# A nanobody against the helical face of YgiN

The surface that this nanobody covered on YgiN, a bacterial quinol monooxygenase, was mostly helical. It mixed nonpolar side chains with lysines and a serine, and beside it lay strands bearing leucines and an arginine.

Target sequence: MAQTSTAPVVRMAELEIDPAQLDAYTALLTEEIEASVRIEPGVLALNAVAVKGSPNQIRILEVYADQAAYEAHLKTPHFLKYKSGTAAMVRSLRLIETDPVMLCSKPGKGADACSPATR

Starting binder sequence: QVQLVETGGGLVQPGGSLRLSCTASGFSVIDNAMNWVRQAPGKGLEWLSSIMGKEGYTTYADSVKGRFTISRDNAKNTLYLQMNSLQPDDTAVYFCARLIIDDWDNFKMYWGQGTQVTVSS

Predicted starting complex, target first:
């Protein structure tokens, strides 16, 4: 009997935001990220940055425990609020599937700081 | 055929109230993330509120929180927006919208024809 994979889902979202709506977008994104990490045990990391000099160019590294965690995330009220609220603010979106090379953070609450790539 | 039909718009004085309705056909509002959005003259679309899930979880944009209330009547397959304390900058065409998400980067938003709300200054 084949084993079910529990490999993490790791994706990079690249977004271009309407500059006139950037503050409103950032508020909705911040709320969504905070709620996702707090509520969903399968959301391991959501890190959003803006490109220096191009603040409407947003990059989000997303780490989910597995595919089921990712699919559950898409159905949460906080994700749906974010997606509904920002739909008209996003000029372009590219979601890039990735294989992790190394995922590290300094969690401060007893969790490991680094997780090596999982095959 | 999927349809969304908004009604209840009109002219109202500042401080006034209106209730918008949106009748859906071709799908059930209880099974979908349902939204109100608006478009003010010369501006882009602004999301206002959502209701979702069997328990009817609601969320609001900061600009309308405390003044607007989203609700639905699942037996009538109808979505509502109660708007209180209206101000001139609430003047817009108001749409109800159905959001379907297949993947993070694959989603569809369906709108009705809209209903005009004008708040005279």
């Amino acid at each position: 009997m084949a084993q079910t994979s529990t490999a993490p889902v790791v994706r990079m979202a690249e977004l271009e935001i309407d500059p006139a709506q950037l503050d409103a977008y950032t508020a909705l994104l911040t709320e969504e990220i905070e709620a996702s990490v707090r509520i969903e045990p399968g959301v391991l990391a959501l890190n959003a940055v803006a490109v220096k000099g191009s603040p409407n160019q947003i990059r989000i590294l997303e780490v989910y425990a597995d595919q089921a965690a990712y699919e559950a995330h898409l159905k949460t009220p906080h994700f749906l609020k974010y997606k509904s609220g920002t739909a008209a603010m996003v000029r372009s979106l590219r979601l890039i599937e990735t294989d992790p090379v190394m995922l590290c953070s300094k969690p401060g609450k007893g969790a490991d700081a680094c997780s090596p790539a999982t095959r | 055929q999927v349809q969304l039909v908004e009604t209840g718009g009109g002219l109202v004085q500042p401080g006034g109230s209106l209730r918008l309705s949106c009748t859906a056909s071709g799908f059930s509002v209880i099974d979908n993330a349902m939204n109100w959005v608006r478009q003010a003259p010369g501006k882009g679309l602004e999301w206002l509120s959502s209701i979702m899930g069997k328990e009817g979880y609601t969320t609001y944009a900061d600009s309308v929180k405390g003044r607007f209330t989203i609700s639905r009547d699942n037996a009538k397959n109808t979505l509502y927006l109660q708007m209180n304390s209206l101000q001139p900058d609430d003047t817009a065409v108001y749409f109800c919208a159905r959001l379907i998400i297949d993947d993070w980067d694959n989603f569809k938003m369906y709108w009705g024809q809209g209903t005009q709300v004008t708040v005279s200054s």

All structures and effects came from comparing computed models of the complex, not from measurement. Residues are numbered sequentially along each chain, without an antibody scheme.

At the start, the binder's CDR2 lay against target Pro77, Leu80 and Lys81, while its CDR1 and framework met the helix around target Ser84. CDR3 ran past target Lys83 toward Tyr70 and the strands. Each variant was made from the running best and compared with it.

## CDR1 and CDR3 contacts, from target Leu80 to Arg11

The Ala33Val variant was predicted to bind more strongly than the starting design. In CDR1, the binder's alanine had only grazed target Leu80, whereas valine packed against it. The extra methyl groups plausibly filled a small nonpolar gap, although binder Ile101 lost its contacts with target Phe79 and Leu80. This variant became the running best.

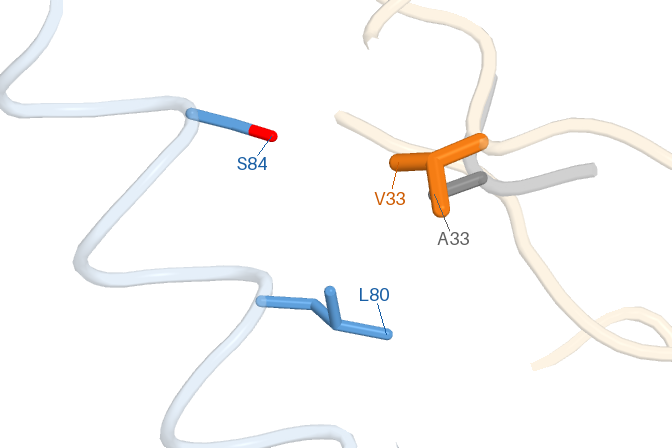
Ala33Val is shown with the old side chain in gray, the new one in orange, and target Leu80 and Ser84 in blue. These views use one predicted model apiece and draw its polar contacts as dashes; some don't hold up in repeat predictions, and the text doesn't count them.

In comparison to the running best, the binder carrying Leu99Met and Asp103Ile showed a loss of predicted affinity. Methionine kept leucine's contact with target Ser84 and added Lys83. Aspartate had formed a salt bridge with target Arg11 and a hydrogen bond to Tyr70, but isoleucine bonded to them only through its backbone, and binder Trp104 also lost contacts. Removing the charge pair may have been costly, though neither change was tested alone. Both were dropped.

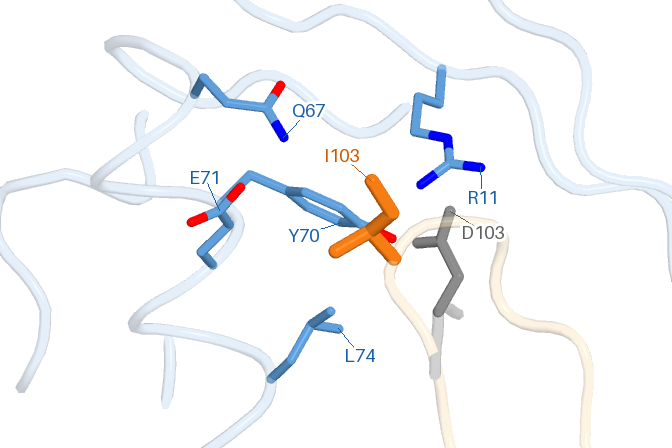
Asp103Ile is shown with target Arg11, Gln67, Tyr70, Glu71 and Leu74.

## CDR1 and CDR2 around target Pro77, Leu80 and Lys81

With Val33Trp and Thr59Arg, the binder was expected to hold the target far less avidly. Valine had rested on target Leu80 and threonine on target Lys81, but the variant could not be placed reliably, so its contacts were unknown. Tryptophan may have crowded the helix, or arginine may have been repelled by the lysine. The running best stood.

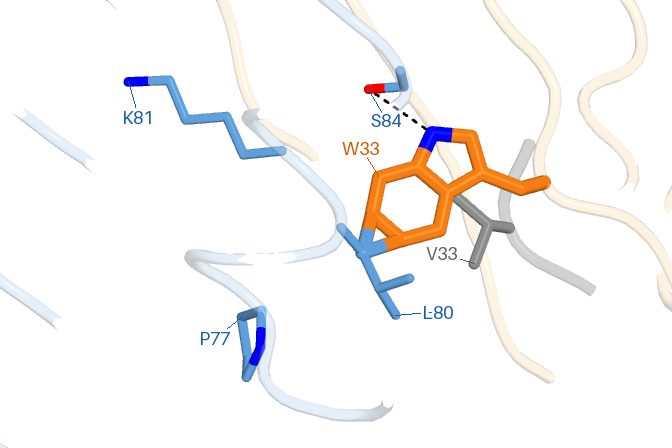
Val33Trp is shown with target Pro77, Leu80, Lys81 and Ser84.

For Val33Ile with Thr59Ile, the computed consequence was much weaker binding. Again, no trustworthy pose showed what became of the contacts with target Leu80 and Lys81. Both changes preserved branching near the backbone while adding a little bulk, and one removed a hydroxyl, suggesting that at least one site had narrow requirements. Neither was kept.

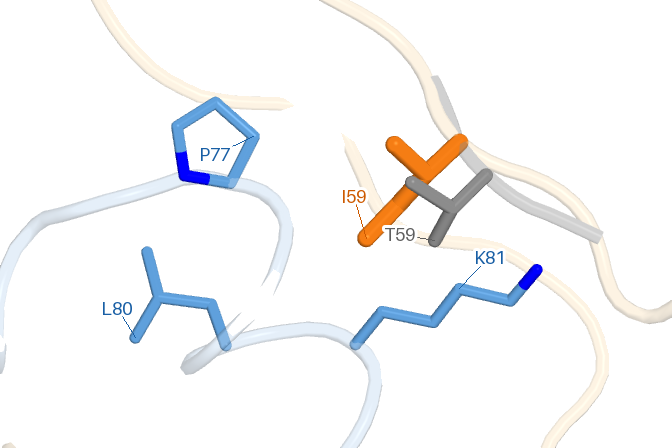
Thr59Ile is shown with target Pro77, Leu80 and Lys81.

The variant combining Met52Phe and Thr59Arg was predicted to bind far less strongly. The flexible methionine had lain across target Pro77 and Leu80, where a rigid ring might fit poorly. However, the new pose was uncertain, and arginine near target Lys81 could equally have been responsible. The pair was set aside.

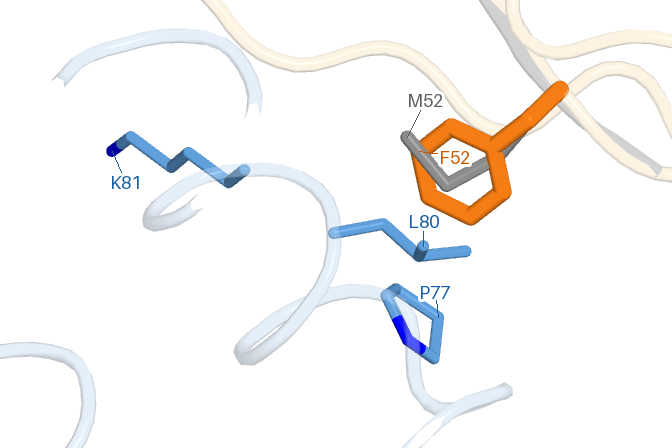
Met52Phe is shown with target Pro77, Leu80 and Lys81, with the variant laid onto the earlier design's pose.

## The CDR3 tip and the helix across from CDR1 and CDR2

Compared with the running best, the binder carrying Trp104Tyr showed about the same modelled affinity. Tryptophan had nestled among target Ala13, Leu15, Tyr70, Phe79, Tyr82, Leu93 and Leu95 and hydrogen-bonded to Glu62. Tyrosine merely brushed the surface. Binder Asp103 also lost its hold on target Tyr70, while binder Ile101 and Asp105 gained packing on target Phe79 and Leu74, respectively. The contacts did not readily explain why so much could be lost so cheaply. Tryptophan stayed.

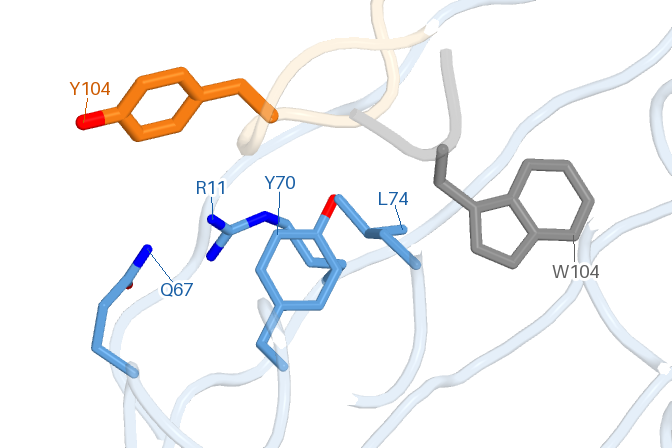
Trp104Tyr is shown with target Arg11, Gln67, Tyr70 and Leu74, with the old binder laid onto the new pose.

With Asn35Asp, the binder was expected to bind much as before. Aspartate is nearly the same shape as asparagine and retained the hydrogen bond to target Ser84, which probably made the exchange tolerable. Binder Ile101 gained contact with target Phe79, and binder Leu45 lost contact with target Ala88. The change was not adopted.

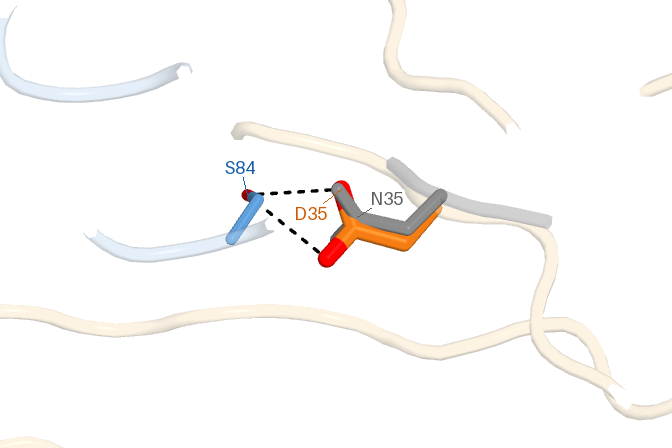
Asn35Asp is shown beside target Ser84.

When Met52Arg and Thr59Gln were made together, predicted binding worsened. The old residues had packed against target Pro77, Leu80 and Lys81, while their replacements could not be located with confidence. A positive charge would seem ill suited to a nonpolar patch beside a lysine, but the longer glutamine may also have contributed. Neither went forward.

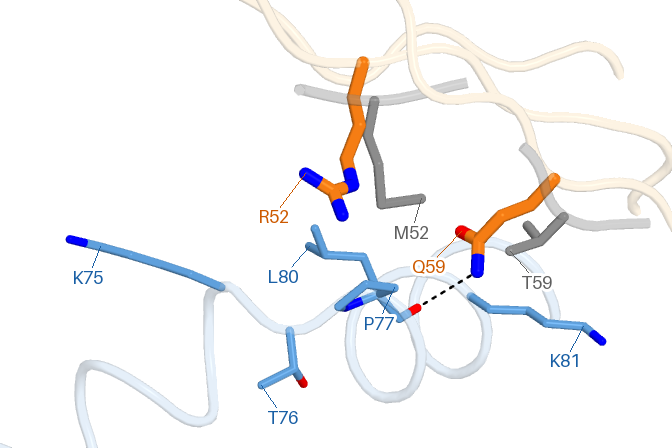
Met52Arg and Thr59Gln are shown with target Lys75, Thr76, Pro77, Leu80 and Lys81.

The Asn35His variant was predicted to bind far less strongly and was discarded. Asparagine had hydrogen-bonded to target Ser84, and histidine yielded no dependable pose. Since aspartate had been tolerated, the likely difficulty was the size or bonding geometry of the ring.

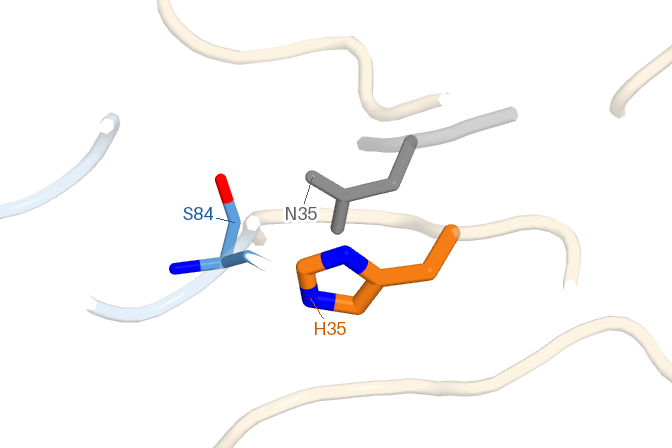
Asn35His is shown beside target Ser84.

## CDR3 around target Tyr70 and Lys83, with its neighboring loops

Relative to the running best, the binder carrying Asp105Gly and Phe107Trp showed little change in computed affinity. Glycine gave up aspartate's packing on target Leu93 and Leu95. Tryptophan kept phenylalanine's contact with target Lys83 and extended to Ala87 and Leu93. Elsewhere, binder Asp103 lost its contacts with target Tyr70. Gains and losses may have cancelled, and the running best was retained.

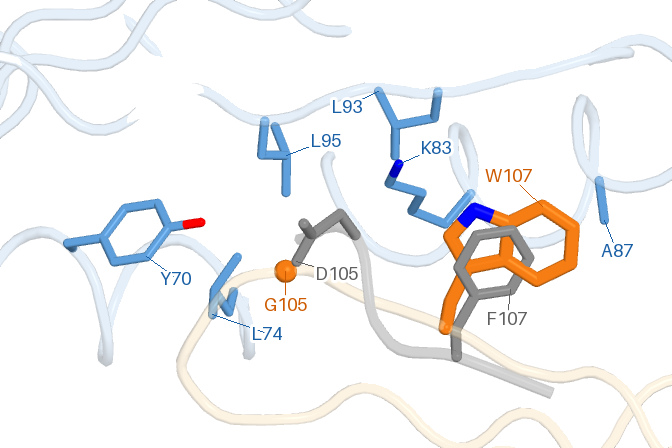
Phe107Trp and Asp105Gly are shown with target Tyr70, Leu74, Lys83, Ala87, Leu93 and Leu95.

With Tyr57Ile and Ile101Gln, the binder was expected to bind far more avidly. Isoleucine at 57 sat against target Pro77, as tyrosine had. At 101, packing on target Lys83 gave way to a glancing contact with target Leu74.

The pose also shifted. Binder Asp105 gained backbone hydrogen bonds to target Tyr70 and Lys83, although it approached the like charge of target Glu62. Binder Leu99 left target Ser84, and binder Asp103 left target Tyr70. The benefit may have come from this reseating, and it could not be assigned to either change alone. Both entered the running best.

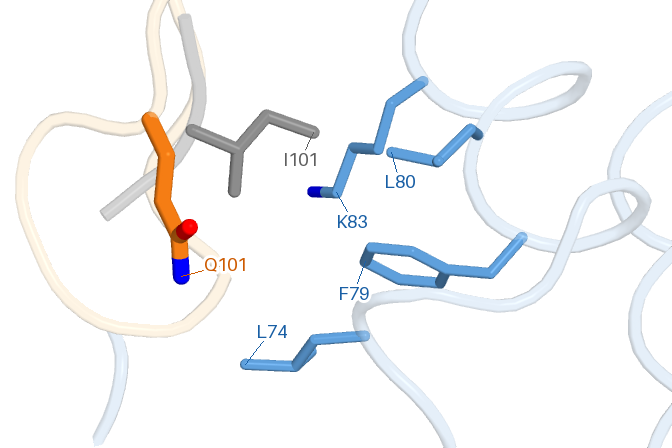
Ile101Gln is shown with target Leu74, Phe79, Leu80 and Lys83.

For Phe107Glu, the modelled consequence was a large loss of binding. In the shifted pose, phenylalanine had packed against target Phe79, Leu80 and Lys83, whereas the glutamate variant had no reliable placement. Although glutamate can pair with lysine, this patch probably needed a broad nonpolar surface, which can also lie along a lysine's hydrocarbon stem. Phenylalanine was kept.

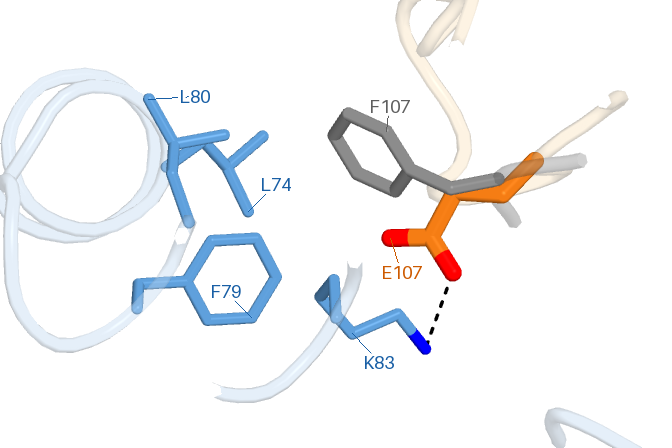
Phe107Glu is shown with target Leu74, Phe79, Leu80 and Lys83.

The variant with Thr59Ile and Leu99Met was predicted to bind far less strongly. Isoleucine still met target Lys81, and methionine added target Leu80 and Ser84 to leucine's contact with Lys83. The contacts did not explain the loss, a reminder that touching more of a target need not mean fitting it better. Both changes were dropped.

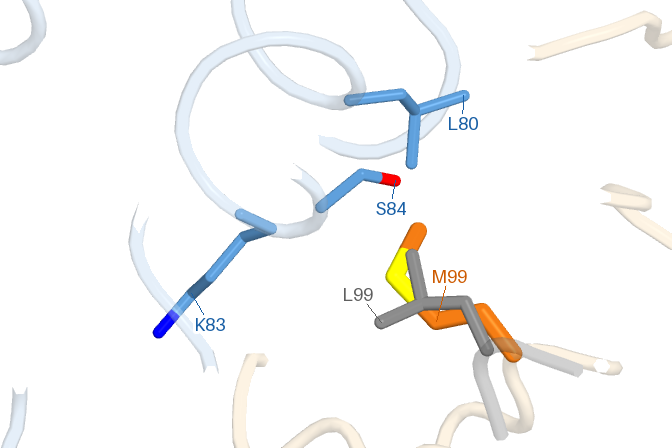
Leu99Met is shown with target Leu80, Lys83 and Ser84.

In comparison to the running best, the binder carrying Trp104Ile showed essentially unchanged predicted affinity. Tryptophan had by now been resting on target Arg11 and Tyr70, and isoleucine met target Glu71 instead. Binder Asp105 lost its backbone hydrogen bonds but moved clear of target Glu62 and formed a salt bridge with target Arg11. The loop tip seemed able to settle in several comparable ways. The change was not carried forward.

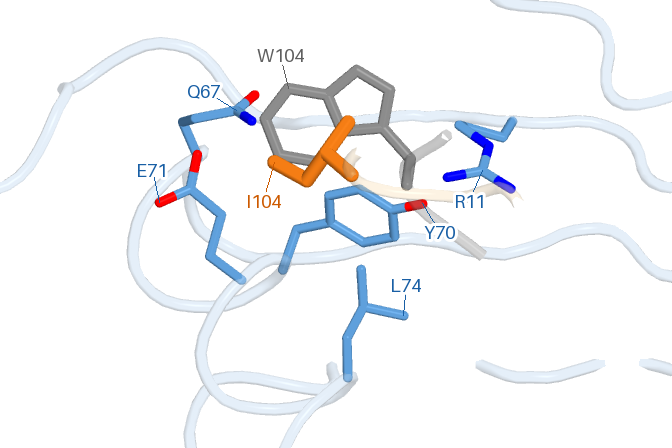
Trp104Ile is shown with target Arg11, Gln67, Tyr70, Glu71 and Leu74.

With Asp105Ser and Phe107Thr, the binder was expected to bind much less avidly. Serine hydrogen-bonded to target Tyr70 but lacked aspartate's backbone bonds and its packing on target Phe79 and Leu95. Threonine kept only target Lys83, losing Phe79 and Leu80, and binder Trp104 came off target Tyr70. Loss of the aromatic ring would fit the Phe107Glu result, but the serine could have mattered too. The running best stood.

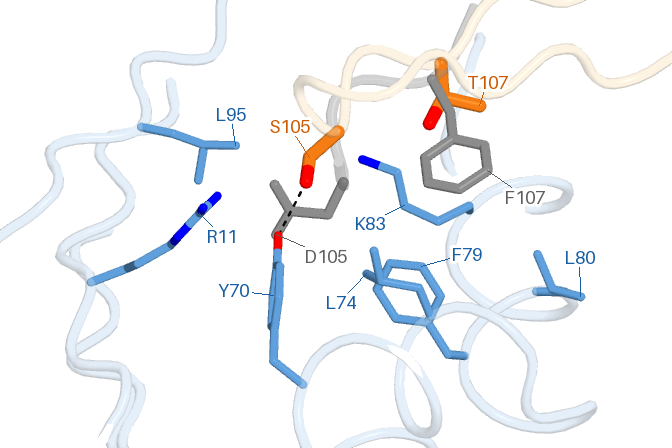
Asp105Ser and Phe107Thr are shown with target Arg11, Tyr70, Leu74, Phe79, Leu80, Lys83 and Leu95.

When Thr59Ser was combined with Trp104Tyr, predicted binding improved. Serine preserved the contact with target Lys81 with less bulk. Tyrosine gave up tryptophan's packing on target Arg11 and Tyr70 and only skimmed Leu95. Binder Asp105 moved away from target Glu62 and traded its backbone bonds for packing and a hydrogen bond with target Tyr70. Trp104Tyr alone had been neutral, but that was before the pose shifted, so serine could not take sole credit. This variant became the running best.

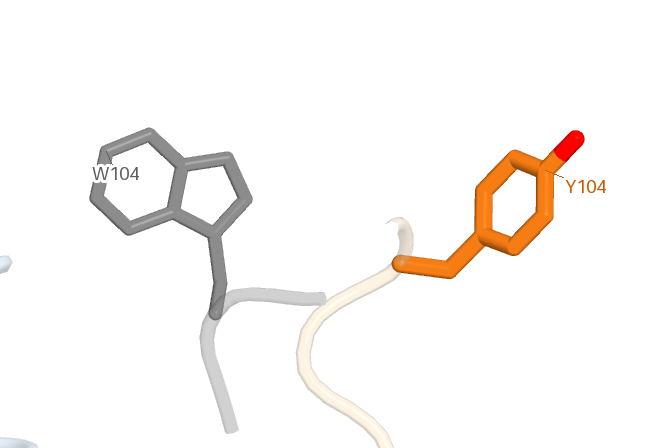
Trp104Tyr is shown with the old binder laid onto the new pose and no target residue near enough to be drawn.

The Val33Leu variant was predicted to bind far less strongly and was not kept. Leucine touched target Leu80, as valine had, but binder Met52 lost target Pro77 while binder Leu45 gained target Ala88. The longer side chain may have tilted the binder on the helix. Together with the alanine result, this suggested a space of about valine's size.

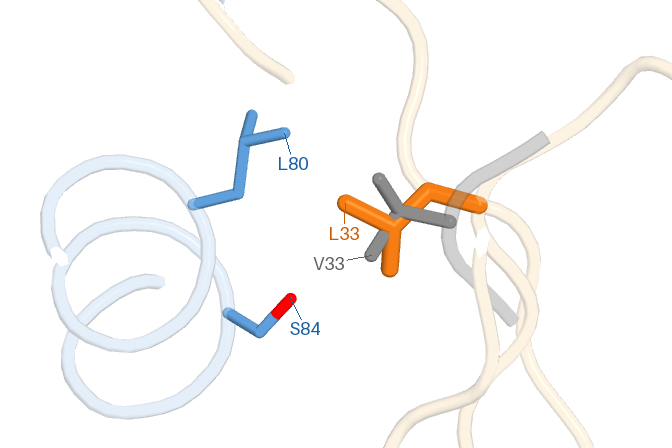
Val33Leu is shown with target Leu80 and Ser84.

## The interface as a whole

The best design overall carried Ala33Val, Tyr57Ile, Thr59Ser, Ile101Gln and Trp104Tyr. It was predicted to bind far better than the start, with a confidently modelled interface.

Final binder sequence: QVQLVETGGGLVQPGGSLRLSCTASGFSVIDNVMNWVRQAPGKGLEWLSSIMGKEGITSYADSVKGRFTISRDNAKNTLYLQMNSLQPDDTAVYFCARLIQDDYDNFKMYWGQGTQVTVSS

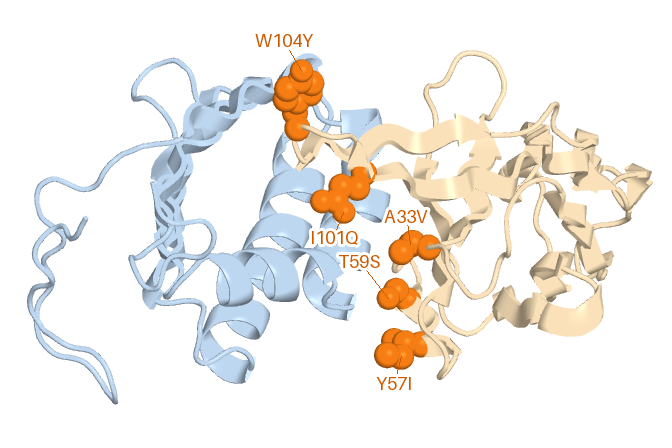
The whole final complex is shown with the target in pale blue, the binder in pale orange, and the side chains that differ from the start as orange spheres.

The predictions favored a close fit along the target's helical face. The clearest preferences in the binder were valine at 33 against target Leu80, a compact hydrogen-bonding asparagine or aspartate at 35 facing target Ser84, and an aromatic side chain at 107, which finally lay against target Leu74, Phe79 and Lys83.

Paired changes gave less certain support for Met52 and Ile57 over target Pro77, a small residue at 59 beside target Lys81, Leu99 on target Lys83, and Asp105 bonded to target Tyr70. Binder Gln101 was favored together with Ile57 despite making little contact. Binder Trp47 and Met109 also packed around target Ser84 but were never varied, while position 104 accepted tryptophan, tyrosine or isoleucine.

The predictions argued against leucine at 33, histidine at 35 and glutamate at 107. Every variant that went beyond valine's size at 33 or threonine's at 59 also fared worse, though mostly in pairs. In these models, YgiN favored compact side chains against its helix and an aromatic ring on the adjoining nonpolar patch.